A proline sat in a loop just past the end of a helix, a small nonpolar landmark on a surface crowded with arginines, lysines and glutamates. That surface belonged to our target, an HMA domain-containing protein, and facing it was an antibody Fv. Every structure and binding effect described here was predicted by computer, not measured.

The target: MKKIKLLIDGMHCASCASNIERSVRKVPGVKEVSVSLMLKKGTVEAEDSVTPEELKKAVLRAGYKASVE

The starting antibody: VH: QVQLLESGGKLVKPGGSLRLSCAASGFTFDDYAMIWIRQAPGKGLEWISYISPIKGRAIYADSLMGRFTISRDNAKNSLYLQMNSLRTEDTAVYYCARDGFILTPSGPVPWEFDHWGQGTLVTVSS VL: DIVMTQSPLSLPVTPGEPASISCRSSQSLLFKDGNNDLEWYLQKPGQSPQLLIYLASNRLSGVPDRFSGSGSGTDFTLKISRVEAEDAGVYYCMQDLKYPYTFGGGTKVEIK

Backbone model:
């Protein structure tokens, strides 16, 4: 298990954070995801095999951009 | 337009091996996760394997017991399923599918299996 | 794994009559945003499955309004208000809350 922190651009509303969480948790091996609108950050708990690129792609598919801290 | 076309299904004997292919067109193949789903004759649908975009991290249903390998060749826009130690219960139509999204009034929503191929039949029989 | 149980297995329907299909999950499909990660698919004879309903109750664009989905948590229903001949096929519910994603056993709707 590992924790990955994401910096997320462009969130303006609660539904933005929820859509990102929904998209990220659909990546196989993601166990927990929490996105903070106020902090513009996401914390992801995942199996060691999950790649940052998959997580960034999941955020992009929800309509936002992410980078890994 | 997105197109997925499976091939390689045929009759094989128990214990044999078979490689299925899925040719993709109409989208940037590298950017999409791809999935294999199967359906035994007269039975329901079973998700069996997933491969991530780009580098191709693979995930399998436990029921496969390590007998199948998913892979992708991004240069050829192709998805593969290598099936080994085949059993009669592996008899099914095998579909490839793309992980995608649905356009809604509030924007795109990520969606699994937004496009499916037509399937290829694998029959495992003595 | 989350087990999806559908009933009935077979549903003969006279054209113009309503149909109701039940789907039950072994775990709640409710996500923190208030939506349920449950989809309904139709597989017409000789075709690959097609999506009808996403997130338990939302019709995909182009799906007739005679189809409606409802339910929350572990109990879900697909209703067809007036069955037409083109609605014949096998209906599947699917959960996509947790891997591995799993399907119900299917409900065969027959026009008779």
């Amino acid at each position: 298990m590992k924790k990955i922190k994401l910096l997320i651009d462009g969130m303006h509303c609660a539904s933005c954070a929820s859509n990102i969480e929904r998209s990220v948790r659909k990546v196989p091996g993601v166990k927990e995801v929490s996105v903070s609108l106020m902090l513009k950050k996401g914390t992801v708990e995942a199996e060691d095999s999950v790649t940052p690129e998959e997580l960034k792609k999941a955020v992009l598919r929800a309509g936002y951009k992410a980078s890994v801290e | 337009q997105v197109q997925l076309l499976e091939s390689g299904g045929k009759l094989v004997k128990p214990g044999g091996s078979l490689r299925l292919s899925c040719a993709a067109s109409g989208f940037t193949f590298d950017d999409y996760a791809m999935i294999w789903i199967r359906q035994a004759p007269g039975k329901g649908l079973e998700w069996i394997s997933y491969i991530s975009p780009i580098k191709g991290r693979a995930i399998y249903a436990d029921s496969l017991m390590g007998r199948f390998t998913i892979s992708r060749d991004n240069a050829k826009n192709s998805l593969y399923l290598q099936m080994n130690s085949l059993r009669t219960e592996d008899t099914a139509v095998y579909y490839c599918a793309r992980d995608g999204f649905i356009l809604t009034p509030s924007g795109p929503v990520p969606w699994e299996f937004d496009h499916w191929g037509q399937g290829t039949l694998v029959t495992v029989s003595s | 794994d989350i087990v999806m149980t559908q009933s009935p297995l077979s549903l003969p329907v006279t054209p113009g009559e309503p149909a109701s299909i039940s789907c039950r999950s072994s775990q709640s499909l409710l996500f923190k945003d208030g939506n349920n990660d449950l989809e309904w698919y139709l597989q017409k004879p000789g075709q690959s499955p097609q999506l009808l309903i996403y997130l338990a109750s939302n019709r995909l664009s182009g799906v007739p309004d005679r189809f409606s989905g409802s339910g929350s948590g572990t109990d879900f229903t697909l209703k067809i208000s007036r069955v037409e001949a083109e609605d014949a096929g096998v209906y599947y519910c699917m959960q996509d809350l947790k891997y591995p994603y799993t399907f119900g056993g299917g409900t065969k709707v027959e026009i008779k």

Residues are numbered sequentially along each chain, not by an antibody scheme. At the start, the heavy chain reached the proline, Pro28, and the helix carrying Glu54, Lys57 and Arg61. The light chain mainly faced another target helix, carrying Arg22, Arg25 and Lys26.

## Design 1

The first replacement, tyrosine in place of heavy-chain Arg57, came out behind the start in the prediction. From CDR-H2, the arginine had hydrogen-bonded to the target's Pro28 backbone, rested against Ser49 and Val50, and formed a salt bridge with Glu54. Tyrosine gave no reliable model of the complex, perhaps because it lacked the charge to pair with that glutamate.

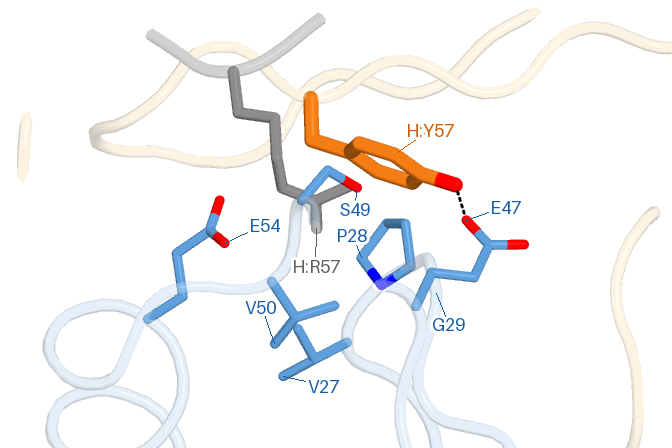
Tyrosine (new, orange) in place of heavy-chain Arg57 (old, gray), with target Pro28, Ser49 and Glu54 in blue. Here and below, any dashes link polar atoms that lie close in one sampled model; the text counts only contacts that most of the models share.

## Design 2

With glutamate in place of both heavy-chain Asp31 and light-chain Asn35, the prediction came out about level. Heavy-chain position 31 traded a salt bridge to target Lys57 for a backbone hydrogen bond to Arg61. Light-chain position 35 went from grazing target Arg22 to bonding it through the backbone. Gains and losses may have cancelled, and neither replacement was kept.

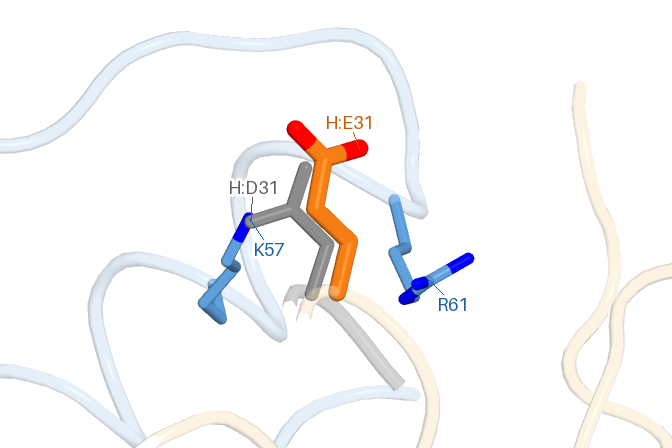
Glutamate in place of heavy-chain Asp31, with target Lys57 and Arg61.

## Design 3

Valine in place of heavy-chain Ile54, tryptophan in place of light-chain Leu97 and histidine in place of light-chain Tyr99 together came out ahead, and all were carried forward. Valine touched target Glu53, where isoleucine had made no steady contact. In CDR-L3, tryptophan kept a backbone hydrogen bond to target Arg25 and added packing against it, while histidine stayed on Pro28. Aromatic rings suit arginine's flat charged group, but no single replacement could be credited.

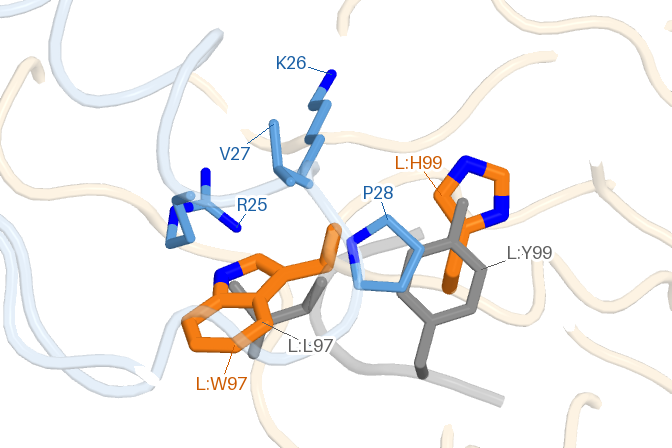
Tryptophan and histidine in place of light-chain Leu97 and Tyr99, with target Arg25 and Pro28.

## Design 4

Asparagine in place of heavy-chain Arg57 fell behind the best design so far in the prediction. It kept the hydrogen bond to the target's Pro28 backbone but lost Ser49, Val50 and the Glu54 salt bridge. Contacts gained elsewhere apparently could not make up for arginine's length and charge.

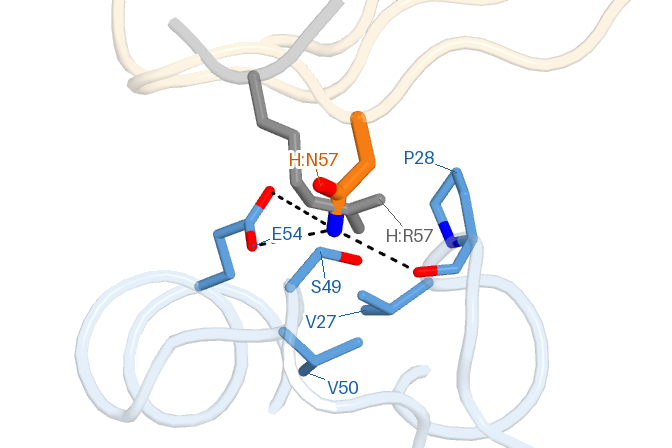
Asparagine in place of heavy-chain Arg57, with target Pro28 and Glu54.

## Design 5

Next came proline in place of light-chain Asp33, in CDR-L1, and the prediction put it behind. Aspartate had formed a salt bridge with target Arg22, whereas proline held no steady contact. Although other light-chain residues picked up Arg22, leaving this position idle may have been the cost.

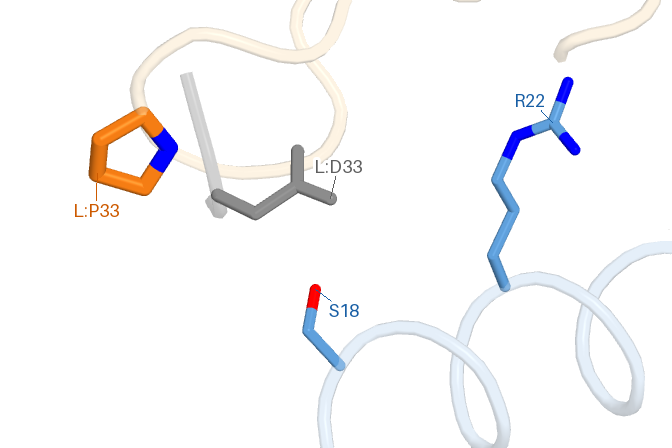
Proline in place of light-chain Asp33, with target Ser18 and Arg22.

## Design 6

Tryptophan in place of heavy-chain Tyr32, with aspartate in place of light-chain Trp97, came out roughly even and was not kept. The new tryptophan leaned on target Arg61, which tyrosine had only brushed. Aspartate exchanged the packing and backbone bond at target Arg25 for a salt bridge, possibly another workable way to hold that arginine.

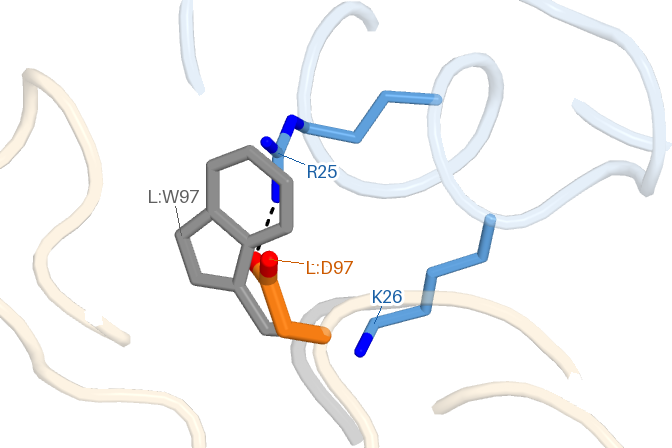
Aspartate in place of light-chain Trp97, with target Arg25 and Lys26.

## Design 7

Serine in place of heavy-chain Pro110 and phenylalanine in place of light-chain Asp33 came out ahead in the prediction, giving a new best design so far. Serine, like the proline, hardly met the target. Phenylalanine gave up the Arg22 salt bridge but covered target Ala14, Ser15 and Ser18, small residues that leave room for a ring. Heavy-chain CDR-H3 also gained contacts with target Lys26, Arg61 and Ala62, so either replacement could have helped.

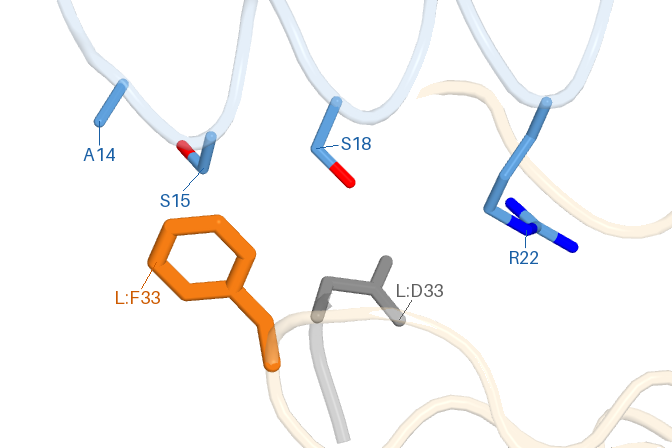
Phenylalanine in place of light-chain Asp33, with target Ala14, Ser15, Ser18 and Arg22.

## Design 8

With leucine in place of heavy-chain Phe101 and asparagine in place of light-chain Asp37, the design came out far behind, and its position on the target was uncertain. Phenylalanine had only skimmed target Arg61, but aspartate had formed salt bridges with Arg22, Arg25 and Lys26. Removing that charge was the likelier cause, though it was never tested alone.

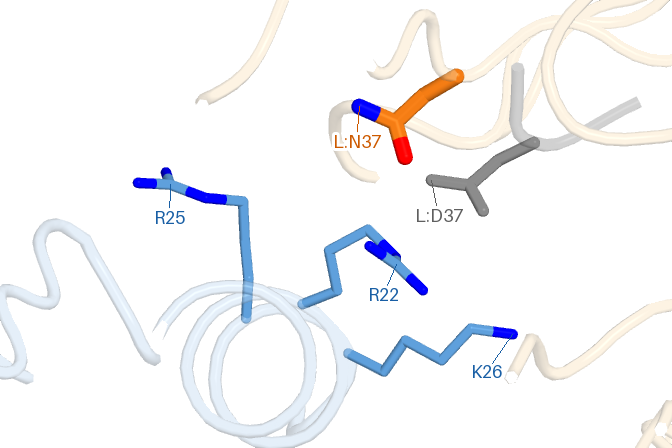
Asparagine in place of light-chain Asp37, with target Arg22, Arg25 and Lys26.

## Design 9

Three heavy-chain replacements, glutamine in place of Lys55, phenylalanine in place of Arg57 and asparagine in place of Ser110, landed far behind in the prediction. No dependable arrangement emerged. The lysine and serine had made only glancing contacts, so suspicion fell on losing the arginine's hydrogen bonds and its salt bridge to target Glu54.

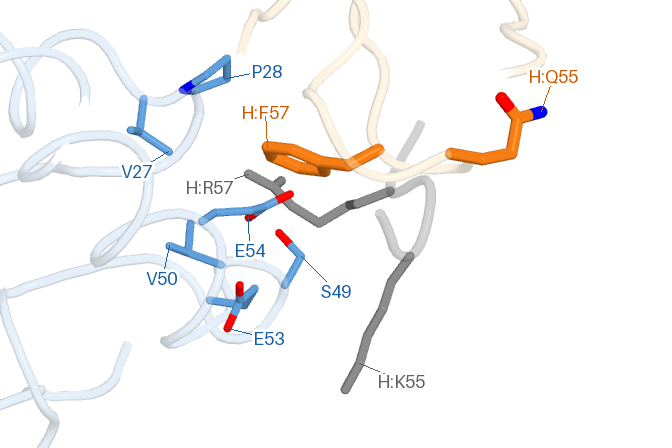
Glutamine and phenylalanine in place of heavy-chain Lys55 and Arg57, with target Pro28, Glu53 and Glu54.

## Design 10

This design carried glutamine in place of heavy-chain Trp111, glutamate in place of light-chain Asp37 and tyrosine in place of light-chain Trp97. It came out far behind. Glutamine lost tryptophan's packing against target Lys26 and Arg61. Glutamate still paired with target Arg22 and Lys26 but missed Arg25, while tyrosine preserved its position's contacts with Arg25.

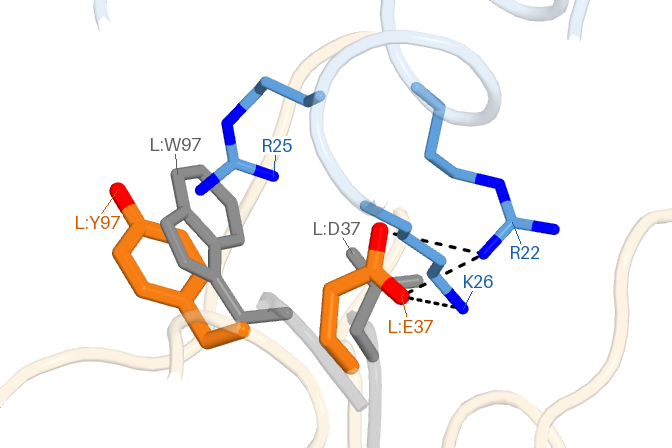
Glutamate and tyrosine in place of light-chain Asp37 and Trp97, with target Arg22, Arg25 and Lys26.

## Design 11

Glutamine in place of heavy-chain Trp111, on its own, came out far behind in the prediction too. The position again lost target Lys26 and Arg61, so this replacement could have accounted for the previous result. The broad CDR-H3 ring probably mattered because it lay against long side chains from both target helices.

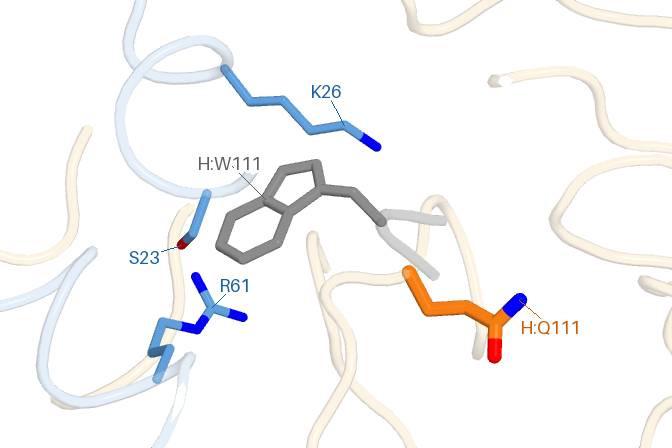
Glutamine in place of heavy-chain Trp111, with target Ser23, Lys26 and Arg61.

## Design 12

Tyrosine in place of heavy-chain Pro53, tryptophan in place of light-chain Phe31 and serine in place of light-chain Tyr101 left the design far behind in the prediction. Proline had rested on target Lys57, phenylalanine on Ser18, Glu21 and Arg22, and the old tyrosine had just reached Lys26. Larger rings may have crowded the interface, but without a trustworthy model the cause stayed open.

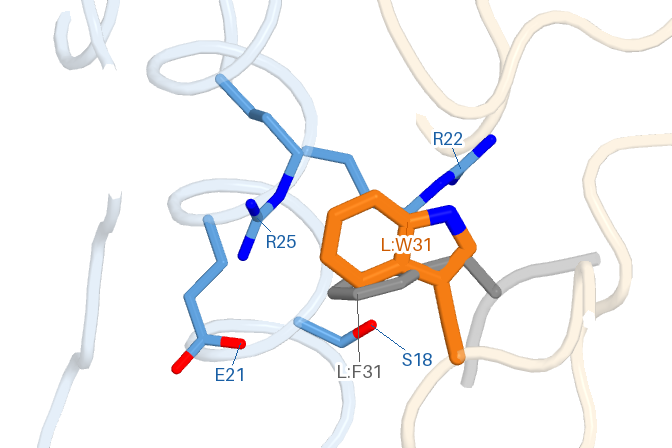
Tryptophan in place of light-chain Phe31, with target Ser18, Glu21 and Arg22.

## Design 13

In heavy-chain CDR-H3, serine in place of Asp99 and glutamate in place of Gly100 came out far behind. Aspartate's backbone had hydrogen-bonded to target Arg61, with glycine lightly touching the same residue. The new complex could not be modelled with confidence. Glycine permits unusual backbone angles, so the loop's shape may have suffered.

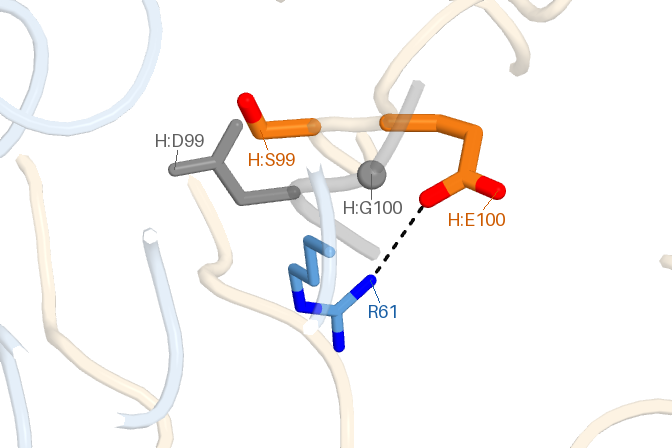
Serine and glutamate in place of heavy-chain Asp99 and Gly100, with target Arg61.

## Design 14

Tryptophan in place of heavy-chain Tyr50 moved ahead in the prediction and was kept. Both rings sat against target Pro28, and the larger plausibly covered that nonpolar surface better. Nearby, heavy-chain Ser52 and Val54 gained contacts with target Glu54, although heavy-chain Arg57 lost a hydrogen bond to target Ser49.

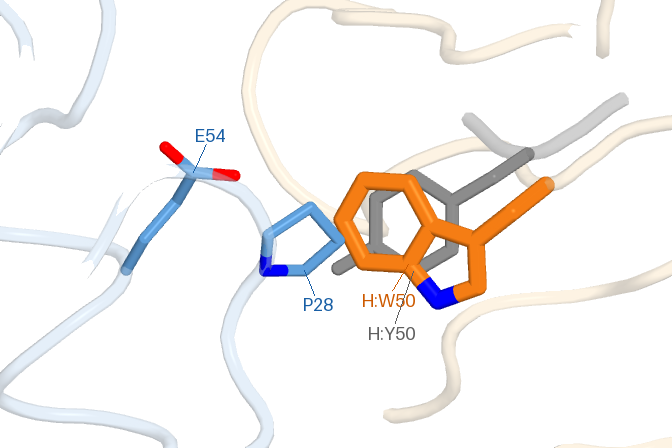
Tryptophan in place of heavy-chain Tyr50, with target Pro28 and Glu54.

## Design 15

Methionine in place of light-chain Trp97 came out far behind the best design so far. The backbone bond to target Arg25 survived, but the packing vanished, and light-chain Asp37 lost its salt bridge to target Lys26. This suggested that the side chain itself needed to engage Arg25, as the rings and aspartate had.

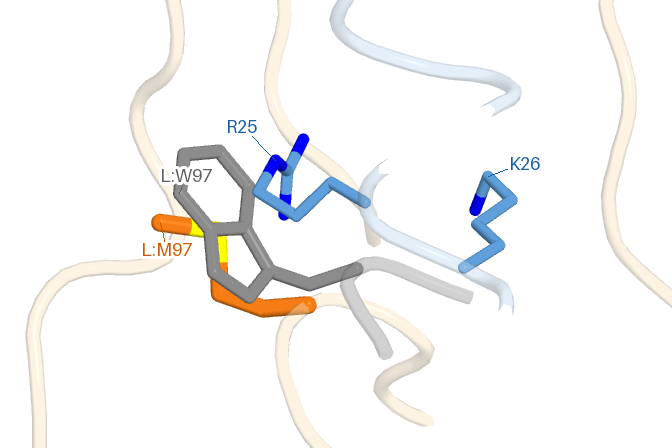
Methionine in place of light-chain Trp97, with target Arg25 and Lys26.

## Design 16

Threonine in place of heavy-chain Glu112 came out ahead in the prediction and was carried forward. The glutamate had by then lost its original salt bridge to target Lys26, and neither residue touched the target steadily. Elsewhere, heavy-chain Gly100 gained a backbone bond to target Arg61, and light-chain Asp96 lost a salt bridge to Lys26. These contacts did not clearly explain the gain.

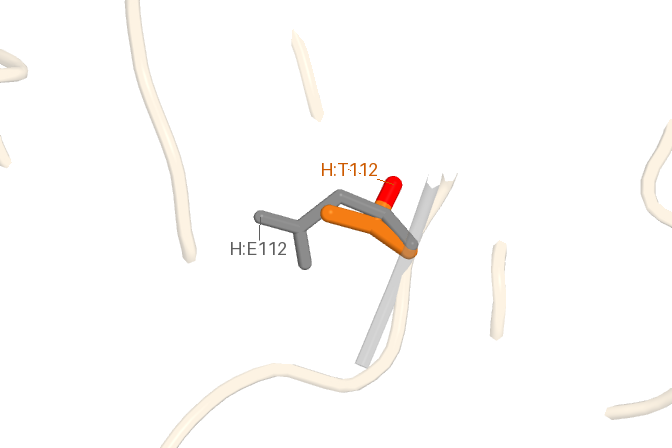
Threonine in place of heavy-chain Glu112, with no target residue near enough to draw.

## Design 17

With glutamate in place of light-chain Phe31, the design dropped far behind in the prediction. A salt bridge to target Arg22 replaced packing across Ser18, Glu21 and Arg22, and several heavy-chain contacts with target Arg61 disappeared. One charge pair was apparently a poor exchange for a ring lying along the helix.

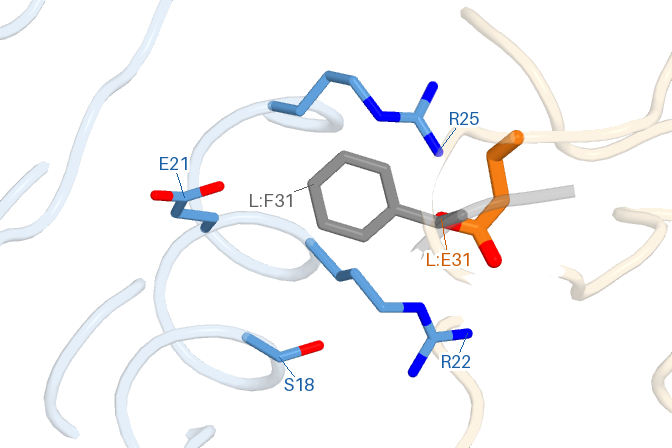
Glutamate in place of light-chain Phe31, with target Ser18, Glu21 and Arg22.

## What the predictions favored

Design 16 was the best overall, far ahead of the start in the prediction and with a confidently modelled interface. It carried heavy-chain Trp50, Val54, Ser110 and Thr112, and light-chain Phe33, Trp97 and His99.

Its sequence: VH: QVQLLESGGKLVKPGGSLRLSCAASGFTFDDYAMIWIRQAPGKGLEWISWISPVKGRAIYADSLMGRFTISRDNAKNSLYLQMNSLRTEDTAVYYCARDGFILTPSGPVSWTFDHWGQGTLVTVSS VL: DIVMTQSPLSLPVTPGEPASISCRSSQSLLFKFGNNDLEWYLQKPGQSPQLLIYLASNRLSGVPDRFSGSGSGTDFTLKISRVEAEDAGVYYCMQDWKHPYTFGGGTKVEIK

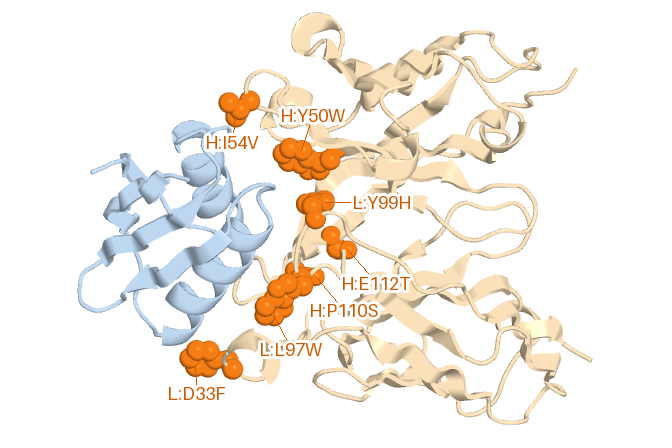
The whole final complex, with the target pale blue, the antibody pale orange and the replaced side chains as orange spheres.

So what did this target want? Despite its many charges, the predictions favored aromatic rings. Heavy-chain Trp111 spanned the two helices, and heavy-chain Trp50 covered target Pro28. Light-chain Phe31 and Trp97 lay along the target helix from Ser18 to Arg25, and light-chain Phe33, never tested alone, extended that cover to Ala14.

They also favored two well-placed charges: heavy-chain Arg57 opposite target Glu54 and, less certainly, light-chain Asp37 amid target Arg22, Arg25 and Lys26. Heavy-chain Asp99 and Gly100, whose backbones held target Arg61, seemed best left alone.

The replacements to avoid, by these predictions, were those that neutralized either charge, disturbed that stretch of CDR-H3, put proline at light-chain position 33, or exchanged a well-packed ring for a flexible side chain such as glutamine, methionine or glutamate.